User: The target is a PAS domain-containing protein from Ferrovibrio, possibly a single domain of it: MSCPEELRSLEAFWHMKRGGRALPRRSDFTPEELRPWLGNLAIIAVERDMRDMRFRVALSGTQLDSYRGHGITGRYVDEVCSGIEDTTPYYRDCVTRGMPVHYLHDNSPNSAIYTDMGKMLLPLSEDGVTVDRILVAMYPLPANDSGCDTYAMAG

The starting design is a 90-residue minibinder: MSLFNLDNLKSIKFKIEGKDEDGNPIAFIEAIAKSGEKFSFRALVFKEFAELVKEIEKSGDKKEILDYFLENWDIHFEAYDKYLKEEANQ

A model of the two together, with the target as the first chain:
Amino acid sequence: MSCPEELRSLEAFWHMKRGGRALPRRSDFTPEELRPWLGNLAIIAVERDMRDMRFRVALSGTQLDSYRGHGITGRYVDEVCSGIEDTTPYYRDCVTRGMPVHYLHDNSPNSAIYTDMGKMLLPLSEDGVTVDRILVAMYPLPANDSGCDTYAMAG
Amino acid sequence: MSLFNLDNLKSIKFKIEGKDEDGNPIAFIEAIAKSGEKFSFRALVFKEFAELVKEIEKSGDKKEILDYFLENWDIHFEAYDKYLKEEANQ
């Protein structure tokens, strides 16, 4: 089991909100509806300049800030990954494909306690075509996936 | 039973805490339910909303802060989104 249950349930909720549309709107979600995930959410603004694309943290739940050890609101994803794995390709993939992206995030540079994280990127579009926001959630992997596992990584 | 109901809240705070590199204020919002459940956010405040959020911060009124959050939390995003779209199209 490699996916935190909270991420699976959030992705299911995202599919429910979009219904038959390709993408839900950010405005389709309320704080009340997002309550089960709130502290673990961020909203990323997709900024486009000509053909360039950058990802700015517009809102971040403080549980995410605690996993990183500091606040990142107002910062760009490319600025906060300096010296750690560059995660911007995942955000670009999410925007380009208009589909959820789930990956395992190595948070060990930021925390000795919260090291292996599941991370979910969910695209949002107010006009139904252009991804303008990404709803991000991050949760620790279940203990049995990160504990005393001695398996070599497959594939 | 909603966390976003005044009767269920122990406290709610709204405070401007710093700025981003472009000078946009960052708002800290924290709510603690009587149950002990807690949520908090840091969100960009686009410059045209700066005076509004200063007034909310000054009030300290729990109902005013909650009403603002529930009714307007995403207005900052909507204005920012329009700004980004206009910049991309010019």
């Amino acid at each position: 089991m490699s996916c935190p249950e909270e991420l699976r349930s959030l992705e299911a909720f995202w599919h429910m909100k979009r219904g038959g549309r390709a993408l839900p709107r950010r405005s389709d979600f309320t704080p009340e509806e997002l309550r089960p995930w709130l502290g673990n959410l961020a909203i990323i603004a997709v900024e486009r300049d000509m053909r360039d694309m950058r990802f700015r943290v517009a809102l971040s739940g403080t549980q995410l800030d605690s996993y990183r050890g500091h606040g990142i609101t107002g910062r760009y994803v490319d600025e906060v990954c300096s010296g750690i794995e560059d995660t911007t390709p995942y955000y670009r993939d999410c925007v380009t494909r208009g589909m959820p992206v789930h990956y395992l995030h190595d948070n060990s540079p930021n925390s000795a306690i919260y090291t292996d994280m599941g991370k979910m990127l969910l695209p949002l579009s107010e006009d139904g075509v252009t991804v303008d926001r990404i709803l991000v959630a991050m949760y620790p992997l279940p203990a049995n996936d990160s504990g005393c596992d001695t398996y070599a990584m497959a594939g | 039973m909603s966390l976003f109901n005044l009767d269920n809240l122990k406290s709610i705070k709204f405070k401007i805490e710093g700025k981003d590199e472009d000078g946009n204020p960052i708002a800290f919002i924290e709510a603690i339910a009587k149950s002990g459940e807690k949520f908090s956010f840091r969100a960009l405040v686009f410059k045209e909303f700066a005076e509004l959020v200063k007034e909310i911060e000054k009030s300290g009124d729990k109902k005013e802060i909650l009403d603002y959050f529930l009714e307007n939390w995403d207005i900052h995003f909507e204005a920012y989104d329009k700004y980004l779209k206009e910049e991309a199209n010019q």

Where do they meet?

Expert: The binder's third strand pairs, backbone to backbone, with target Ala58, Ser60 and Thr62. Its second helix lays Trp73 and Phe77 over target Ile43 and Leu59, and its N-terminal loop lies by target Pro31, Glu32 and Arg35. Acidic binder residues pair with target Arg26, Arg35, Arg56 and Arg133. All structures and binding effects here are computed, not measured.

User: What happens on changing binder phenylalanine 41 to leucine and leucine 44 to valine?

Expert: Predicted binding is stronger, and this mutant becomes the working design. Both positions are on the third strand. Phe41 rests on target Leu59, whereas Leu41 also reaches target Leu38. Val44 gives up contact with target Thr73 and Gly74 but keeps the backbone hydrogen bond to Ala58. Leucine may fit the nonpolar patch better, and valine generally suits strands, but their contributions cannot be separated.

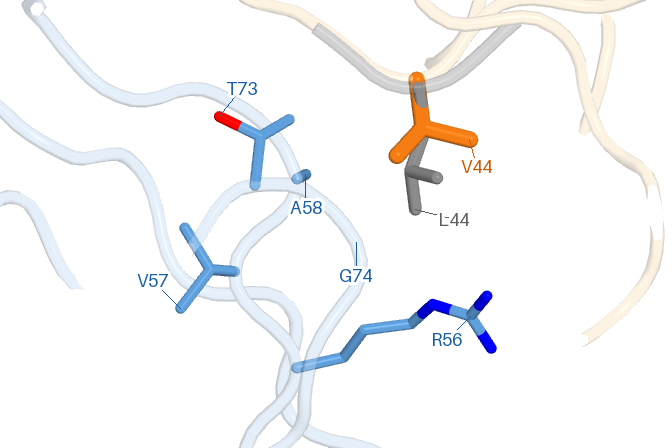
Leucine 44 to valine near target Ala58, Thr73 and Gly74, with the old side chain gray, the new one orange and target residues blue. Here and below, any dashes link polar atoms that lie close in one sampled model; a bond that most other predictions lack is treated as absent in the text.

User: And phenylalanine 39 to isoleucine?

Expert: Computed binding goes up, so the change is kept. On the same strand, Phe39 touches only target Leu38, while Ile39 touches Arg35 as well. Binder Ser2 also gains contact with target Arg35, and binder Leu84 with target Glu47. A branched, strand-favoring side chain plausibly fits well between the leucine and the arginine's nonpolar stem.

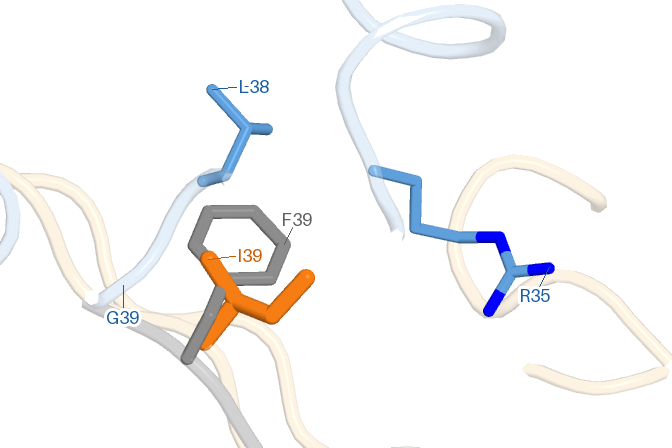
Phenylalanine 39 to isoleucine, with target Arg35, Leu38 and Gly39.

User: What about glutamate 37 to tryptophan?

Expert: It is predicted to weaken binding greatly. This third-strand residue trades a salt bridge with target Arg35 for simple packing against it, and binder Ser2, Phe77 and Tyr80 each lose a contact, although others appear. The bulky ring may disturb how the binder sits, so the lost charge need not be the cause.

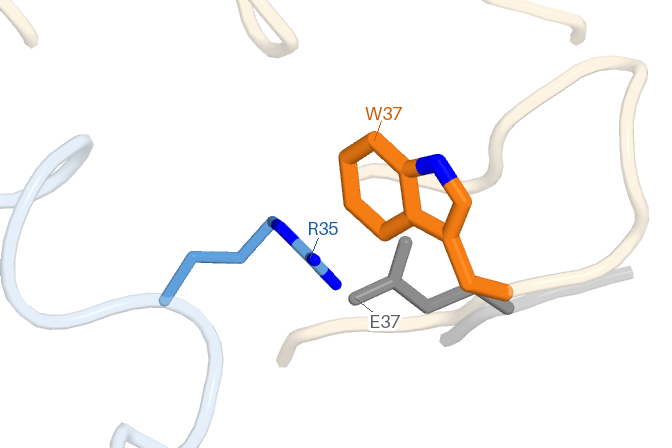
Glutamate 37 to tryptophan beside target Arg35.

User: How does phenylalanine 77 to histidine fare?

Expert: The modelled interaction gets much weaker. From the second helix, Phe77 nestles against target Arg26, Ile43, Leu59 and Arg133, and its backbone hydrogen-bonds to that last arginine. His77 holds no lasting contact. A smaller, more polar ring seems poorly suited to this largely greasy patch.

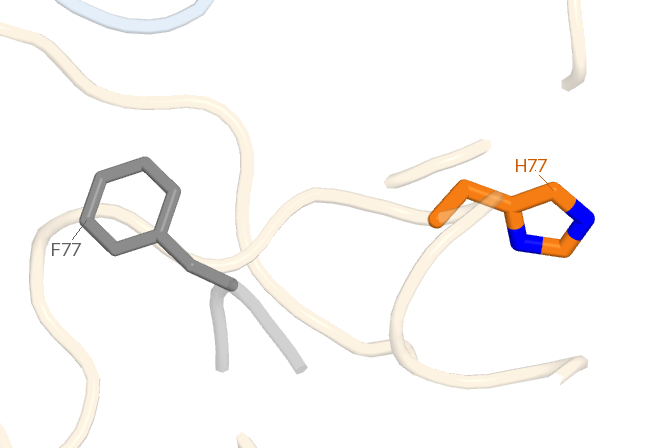
Phenylalanine 77 to histidine, with the old binder overlaid on the new pose and no target residue near enough to draw.

User: Suppose we change phenylalanine 4 to glutamate, serine 40 to threonine and valine 44 to threonine.

Expert: Computed binding drops sharply, and the binder has no reliable placement. In the working design, the loop residue Phe4 covers target Pro31, Glu32, Arg35 and Leu38, while Ser40 and Val44 hydrogen-bond to target Thr62 and Ala58, respectively. Putting a negative charge near target Glu32 in place of a ring is a plausible cause, but either threonine could contribute.

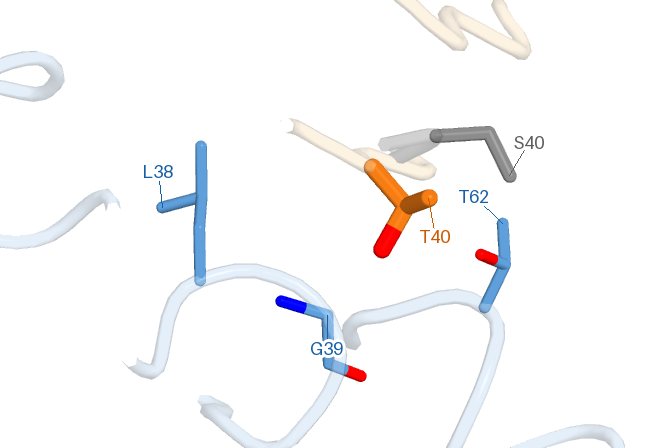
Serine 40 to threonine, with target Leu38, Gly39 and Thr62.

User: What of isoleucine 26 to serine with aspartate 74 to glutamate?

Expert: The pair is predicted to be very damaging. Position 26, on the second strand, only grazes target Thr73 either way. On the second helix, Asp74 forms a salt bridge with target Arg26, which Glu74 merely touches. Binder Phe77 also loses its hydrogen bond to target Arg133, and a new salt bridge from binder Glu21 to target Arg75 does not compensate. The longer acid may be misaligned, or serine may support the strand poorly.

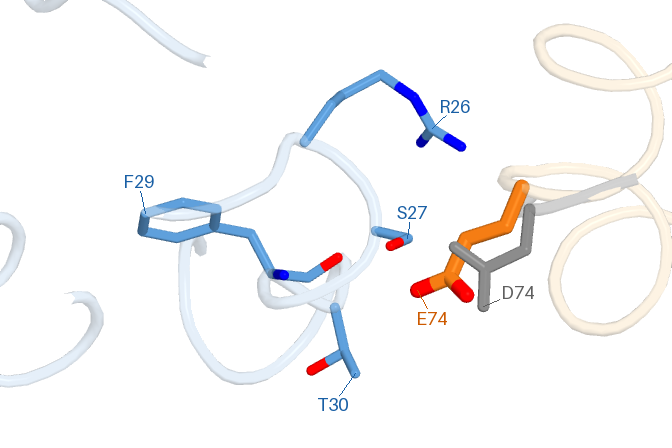
Aspartate 74 to glutamate, with target Arg26, Ser27, Phe29 and Thr30.

User: And phenylalanine 4 to tryptophan?

Expert: Predicted binding is weaker. Trp4 keeps contact with target Pro31, Glu32 and Leu38 and adds a hydrogen bond to the proline's backbone. However, it no longer touches target Arg35, and binder Ser2 loses its packing there and its hydrogen bond to target Glu32. The larger ring may shift the loop at a cost exceeding the gain.

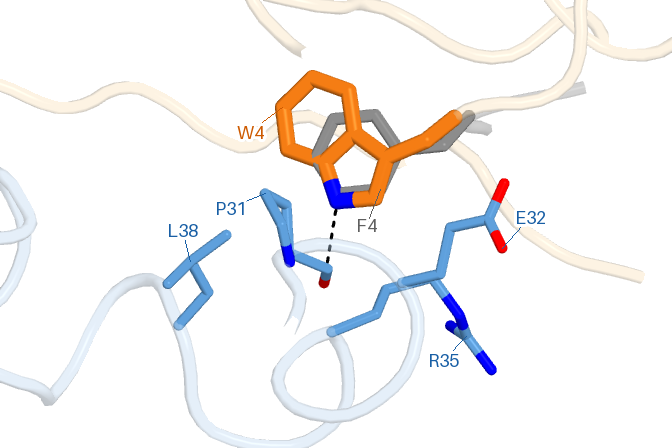
Phenylalanine 4 to tryptophan among target Pro31, Glu32, Arg35 and Leu38.

User: What follows from isoleucine 39 to phenylalanine plus valine 44 to proline?

Expert: Computed binding falls steeply, with no trustworthy arrangement of the complex. Proline lacks an amide hydrogen and distorts strands, so it probably disrupts the pairing that Val44 makes with target Ala58. The other change undoes the favorable Ile39, which lies against target Arg35 and Leu38, so both may contribute.

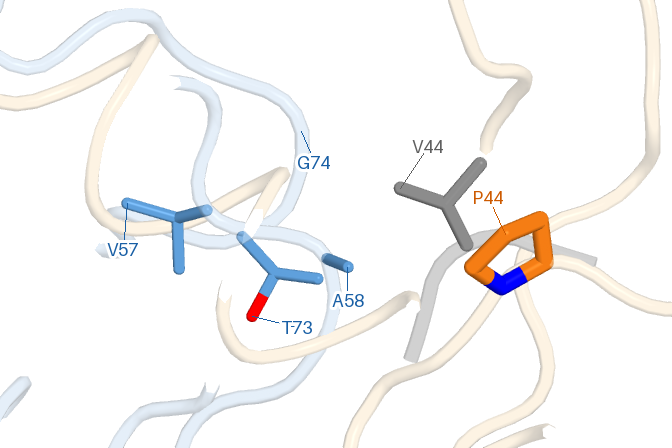
Valine 44 to proline, overlaid on the earlier pose, with target Val57, Ala58, Thr73 and Gly74.

User: Consider phenylalanine 28 to leucine, phenylalanine 77 to glutamine and aspartate 81 to asparagine.

Expert: This mutant is predicted to bind far more weakly, and its position on the target is uncertain. Phe28, on the second strand, only brushes target Thr62. The likelier costs are removing the Phe77 ring from target Ile43 and Leu59 and neutralizing Asp81, a loop residue paired with target Arg133.

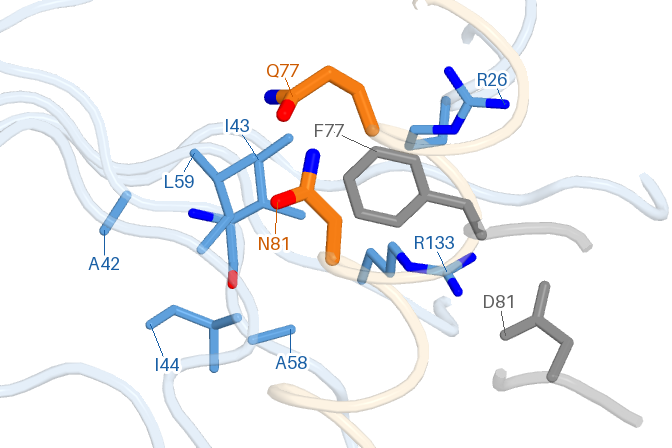
Phenylalanine 77 to glutamine and aspartate 81 to asparagine, overlaid on the earlier pose, near target Arg26, Ile43, Leu59 and Arg133.

User: How about isoleucine 26 to leucine, serine 40 to glutamine and aspartate 74 to glutamine?

Expert: The modelled interaction gets far weaker, and no dependable binding mode emerges. Ile26 hardly meets the target, but Ser40 bonds to target Thr62 through both backbone and side chain. Glutamine may be too long there, and at position 74 it cannot form the salt bridge with target Arg26.

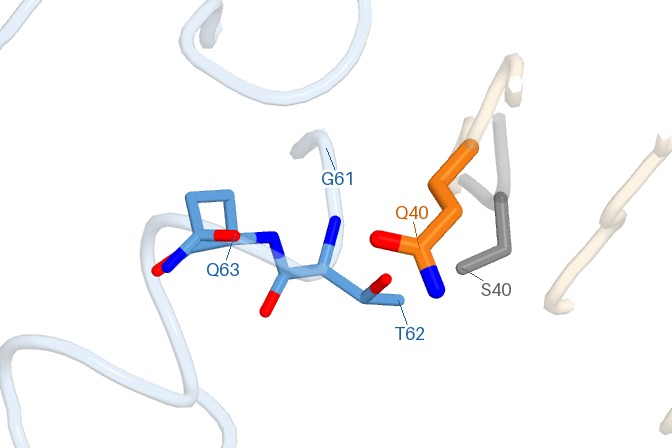
Serine 40 to glutamine, overlaid on the earlier pose, with target Gly61, Thr62 and Gln63.

User: And glutamate 37 to isoleucine, leucine 70 to phenylalanine and leucine 84 to serine?

Expert: Together they are predicted to be highly damaging. Ile37 loses the salt bridge to target Arg35, and Ser84, on the third helix, loses contact with target Glu47. On the second helix, Phe70 touches target Pro31 as leucine does, but its neighbor Phe69 no longer reaches that proline. Binder Ser2 loses contacts too. Crowding around the proline is possible, though no single cause is established.

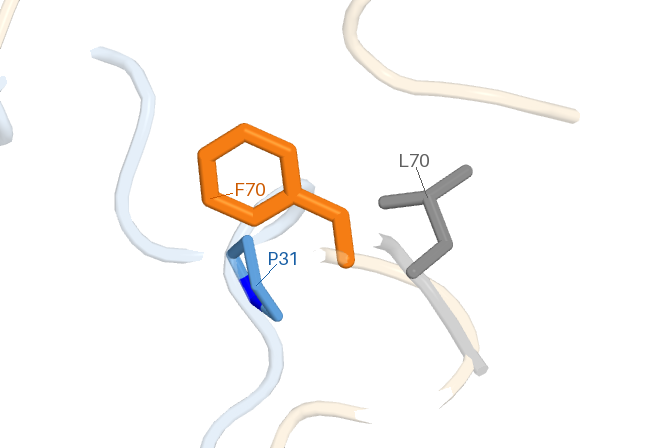
Leucine 70 to phenylalanine beside target Pro31.

User: What about isoleucine 39 to phenylalanine, phenylalanine 77 to methionine and aspartate 81 to glutamate?

Expert: Predicted binding is much weaker, leaving the new contacts too uncertain to read. Methionine is nonpolar but may not replace a flat ring over target Ile43 and Leu59, and glutamate keeps the charge but alters the reach toward target Arg133. Reverting position 39 probably adds to the loss.

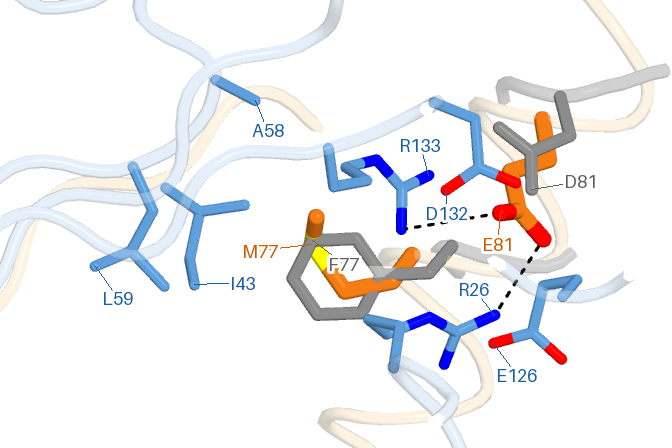
Phenylalanine 77 to methionine and aspartate 81 to glutamate, near target Arg26, Ile43, Leu59 and Arg133.

User: What do serine 2 to glutamate, glutamate 37 to tryptophan and aspartate 74 to serine do?

Expert: Computed binding goes down a long way. Ser2 hydrogen-bonds to target Glu32 and Arg35, whereas Glu2 only skims the like-charged Glu32. Trp37 and Ser74 give up the salt bridges to target Arg35 and Arg26. Since Trp37 alone is predicted to be very damaging, the cost of the other two is unclear.

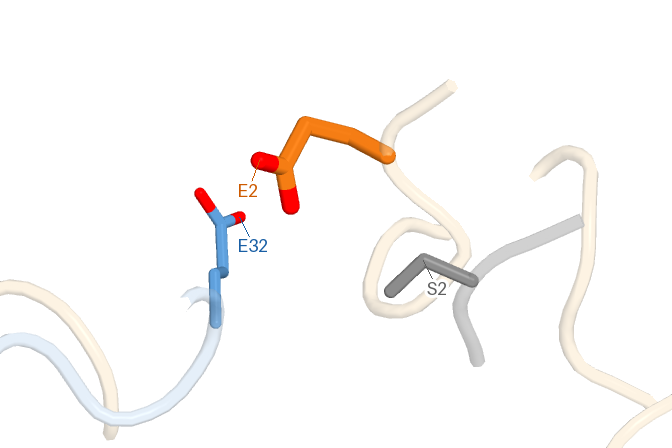
Serine 2 to glutamate near target Glu32, with the old binder overlaid on the new pose.

User: And alanine 43 to lysine with alanine 88 to threonine?

Expert: They are predicted to weaken binding severely, and the binder finds no convincing position. Ala43, on the third strand, faces target Leu59, while Ala88, on the third helix, scarcely reaches target Arg48. Forcing lysine's charge against a nonpolar surface is the likelier problem.

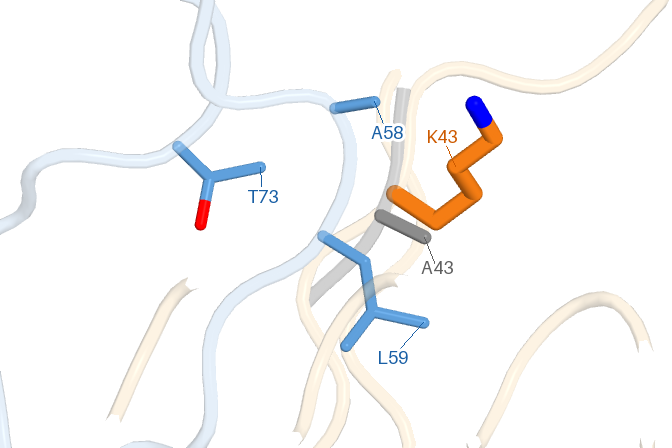
Alanine 43 to lysine, overlaid on the earlier pose, with target Ala58, Leu59 and Thr73.

User: How do glutamate 37 to glutamine, alanine 43 to isoleucine and leucine 84 to alanine fare?

Expert: The modelled interaction gets stronger, and all three enter the working design. Gln37 and Ala84 let go of target Arg35 and Glu47, so those contacts appear dispensable here. Binder Ile43 stays on target Leu59, and binder Leu41, Val44 and Phe28 gain packing with target Leu59, Ala58 and Thr62, respectively, while binder Arg42 and Phe77 each shed a contact. Isoleucine may fill the interface better than alanine, but no mutant isolates it.

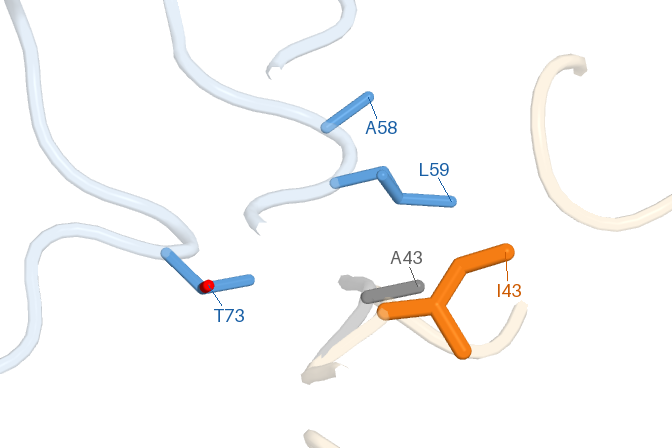
Alanine 43 to isoleucine, with target Ala58, Leu59 and Thr73.

User: Which design is best overall?

Expert: That last mutant, which has a confidently modelled interface and far stronger predicted binding than the start. It carries Gln37, Ile39, Leu41, Ile43, Val44 and Ala84: MSLFNLDNLKSIKFKIEGKDEDGNPIAFIEAIAKSGQKISLRIVVFKEFAELVKEIEKSGDKKEILDYFLENWDIHFEAYDKYAKEEANQ

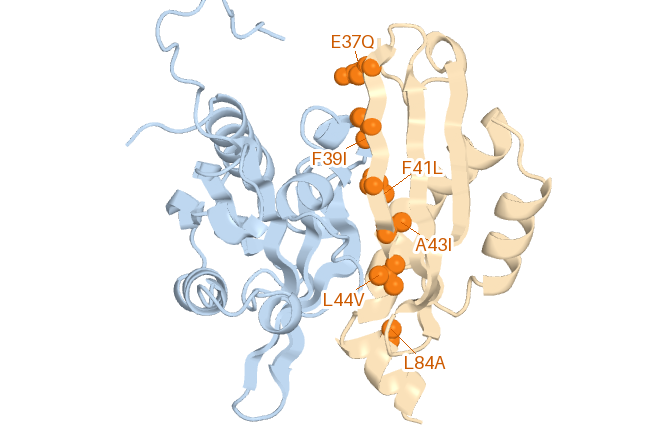
The final complex, with the target pale blue, the binder pale orange and side chains that differ from the start as orange spheres.

User: What does this target want from a binder?

Expert: The predictions favor a strand paired with target Ala58, Ser60 and Thr62, with aliphatic side chains at binder positions 39, 41 and 43 covering target Leu38 and Leu59. They favor keeping phenylalanine at binder positions 4 and 77. Binder Ser40 and Val44, and Asp74 and Asp81 opposite target Arg26 and Arg133, also look worth keeping, though that evidence comes from combined changes. Binder Trp73, Arg42, Asp20 and Asp22 contribute contacts but are untested.

The predictions disfavor tryptophan at binder position 4 or 37 and histidine at 77. Less directly, they argue against proline in the pairing strand, a charge facing target Leu59, and lengthening or neutralizing binder Asp74 and Asp81.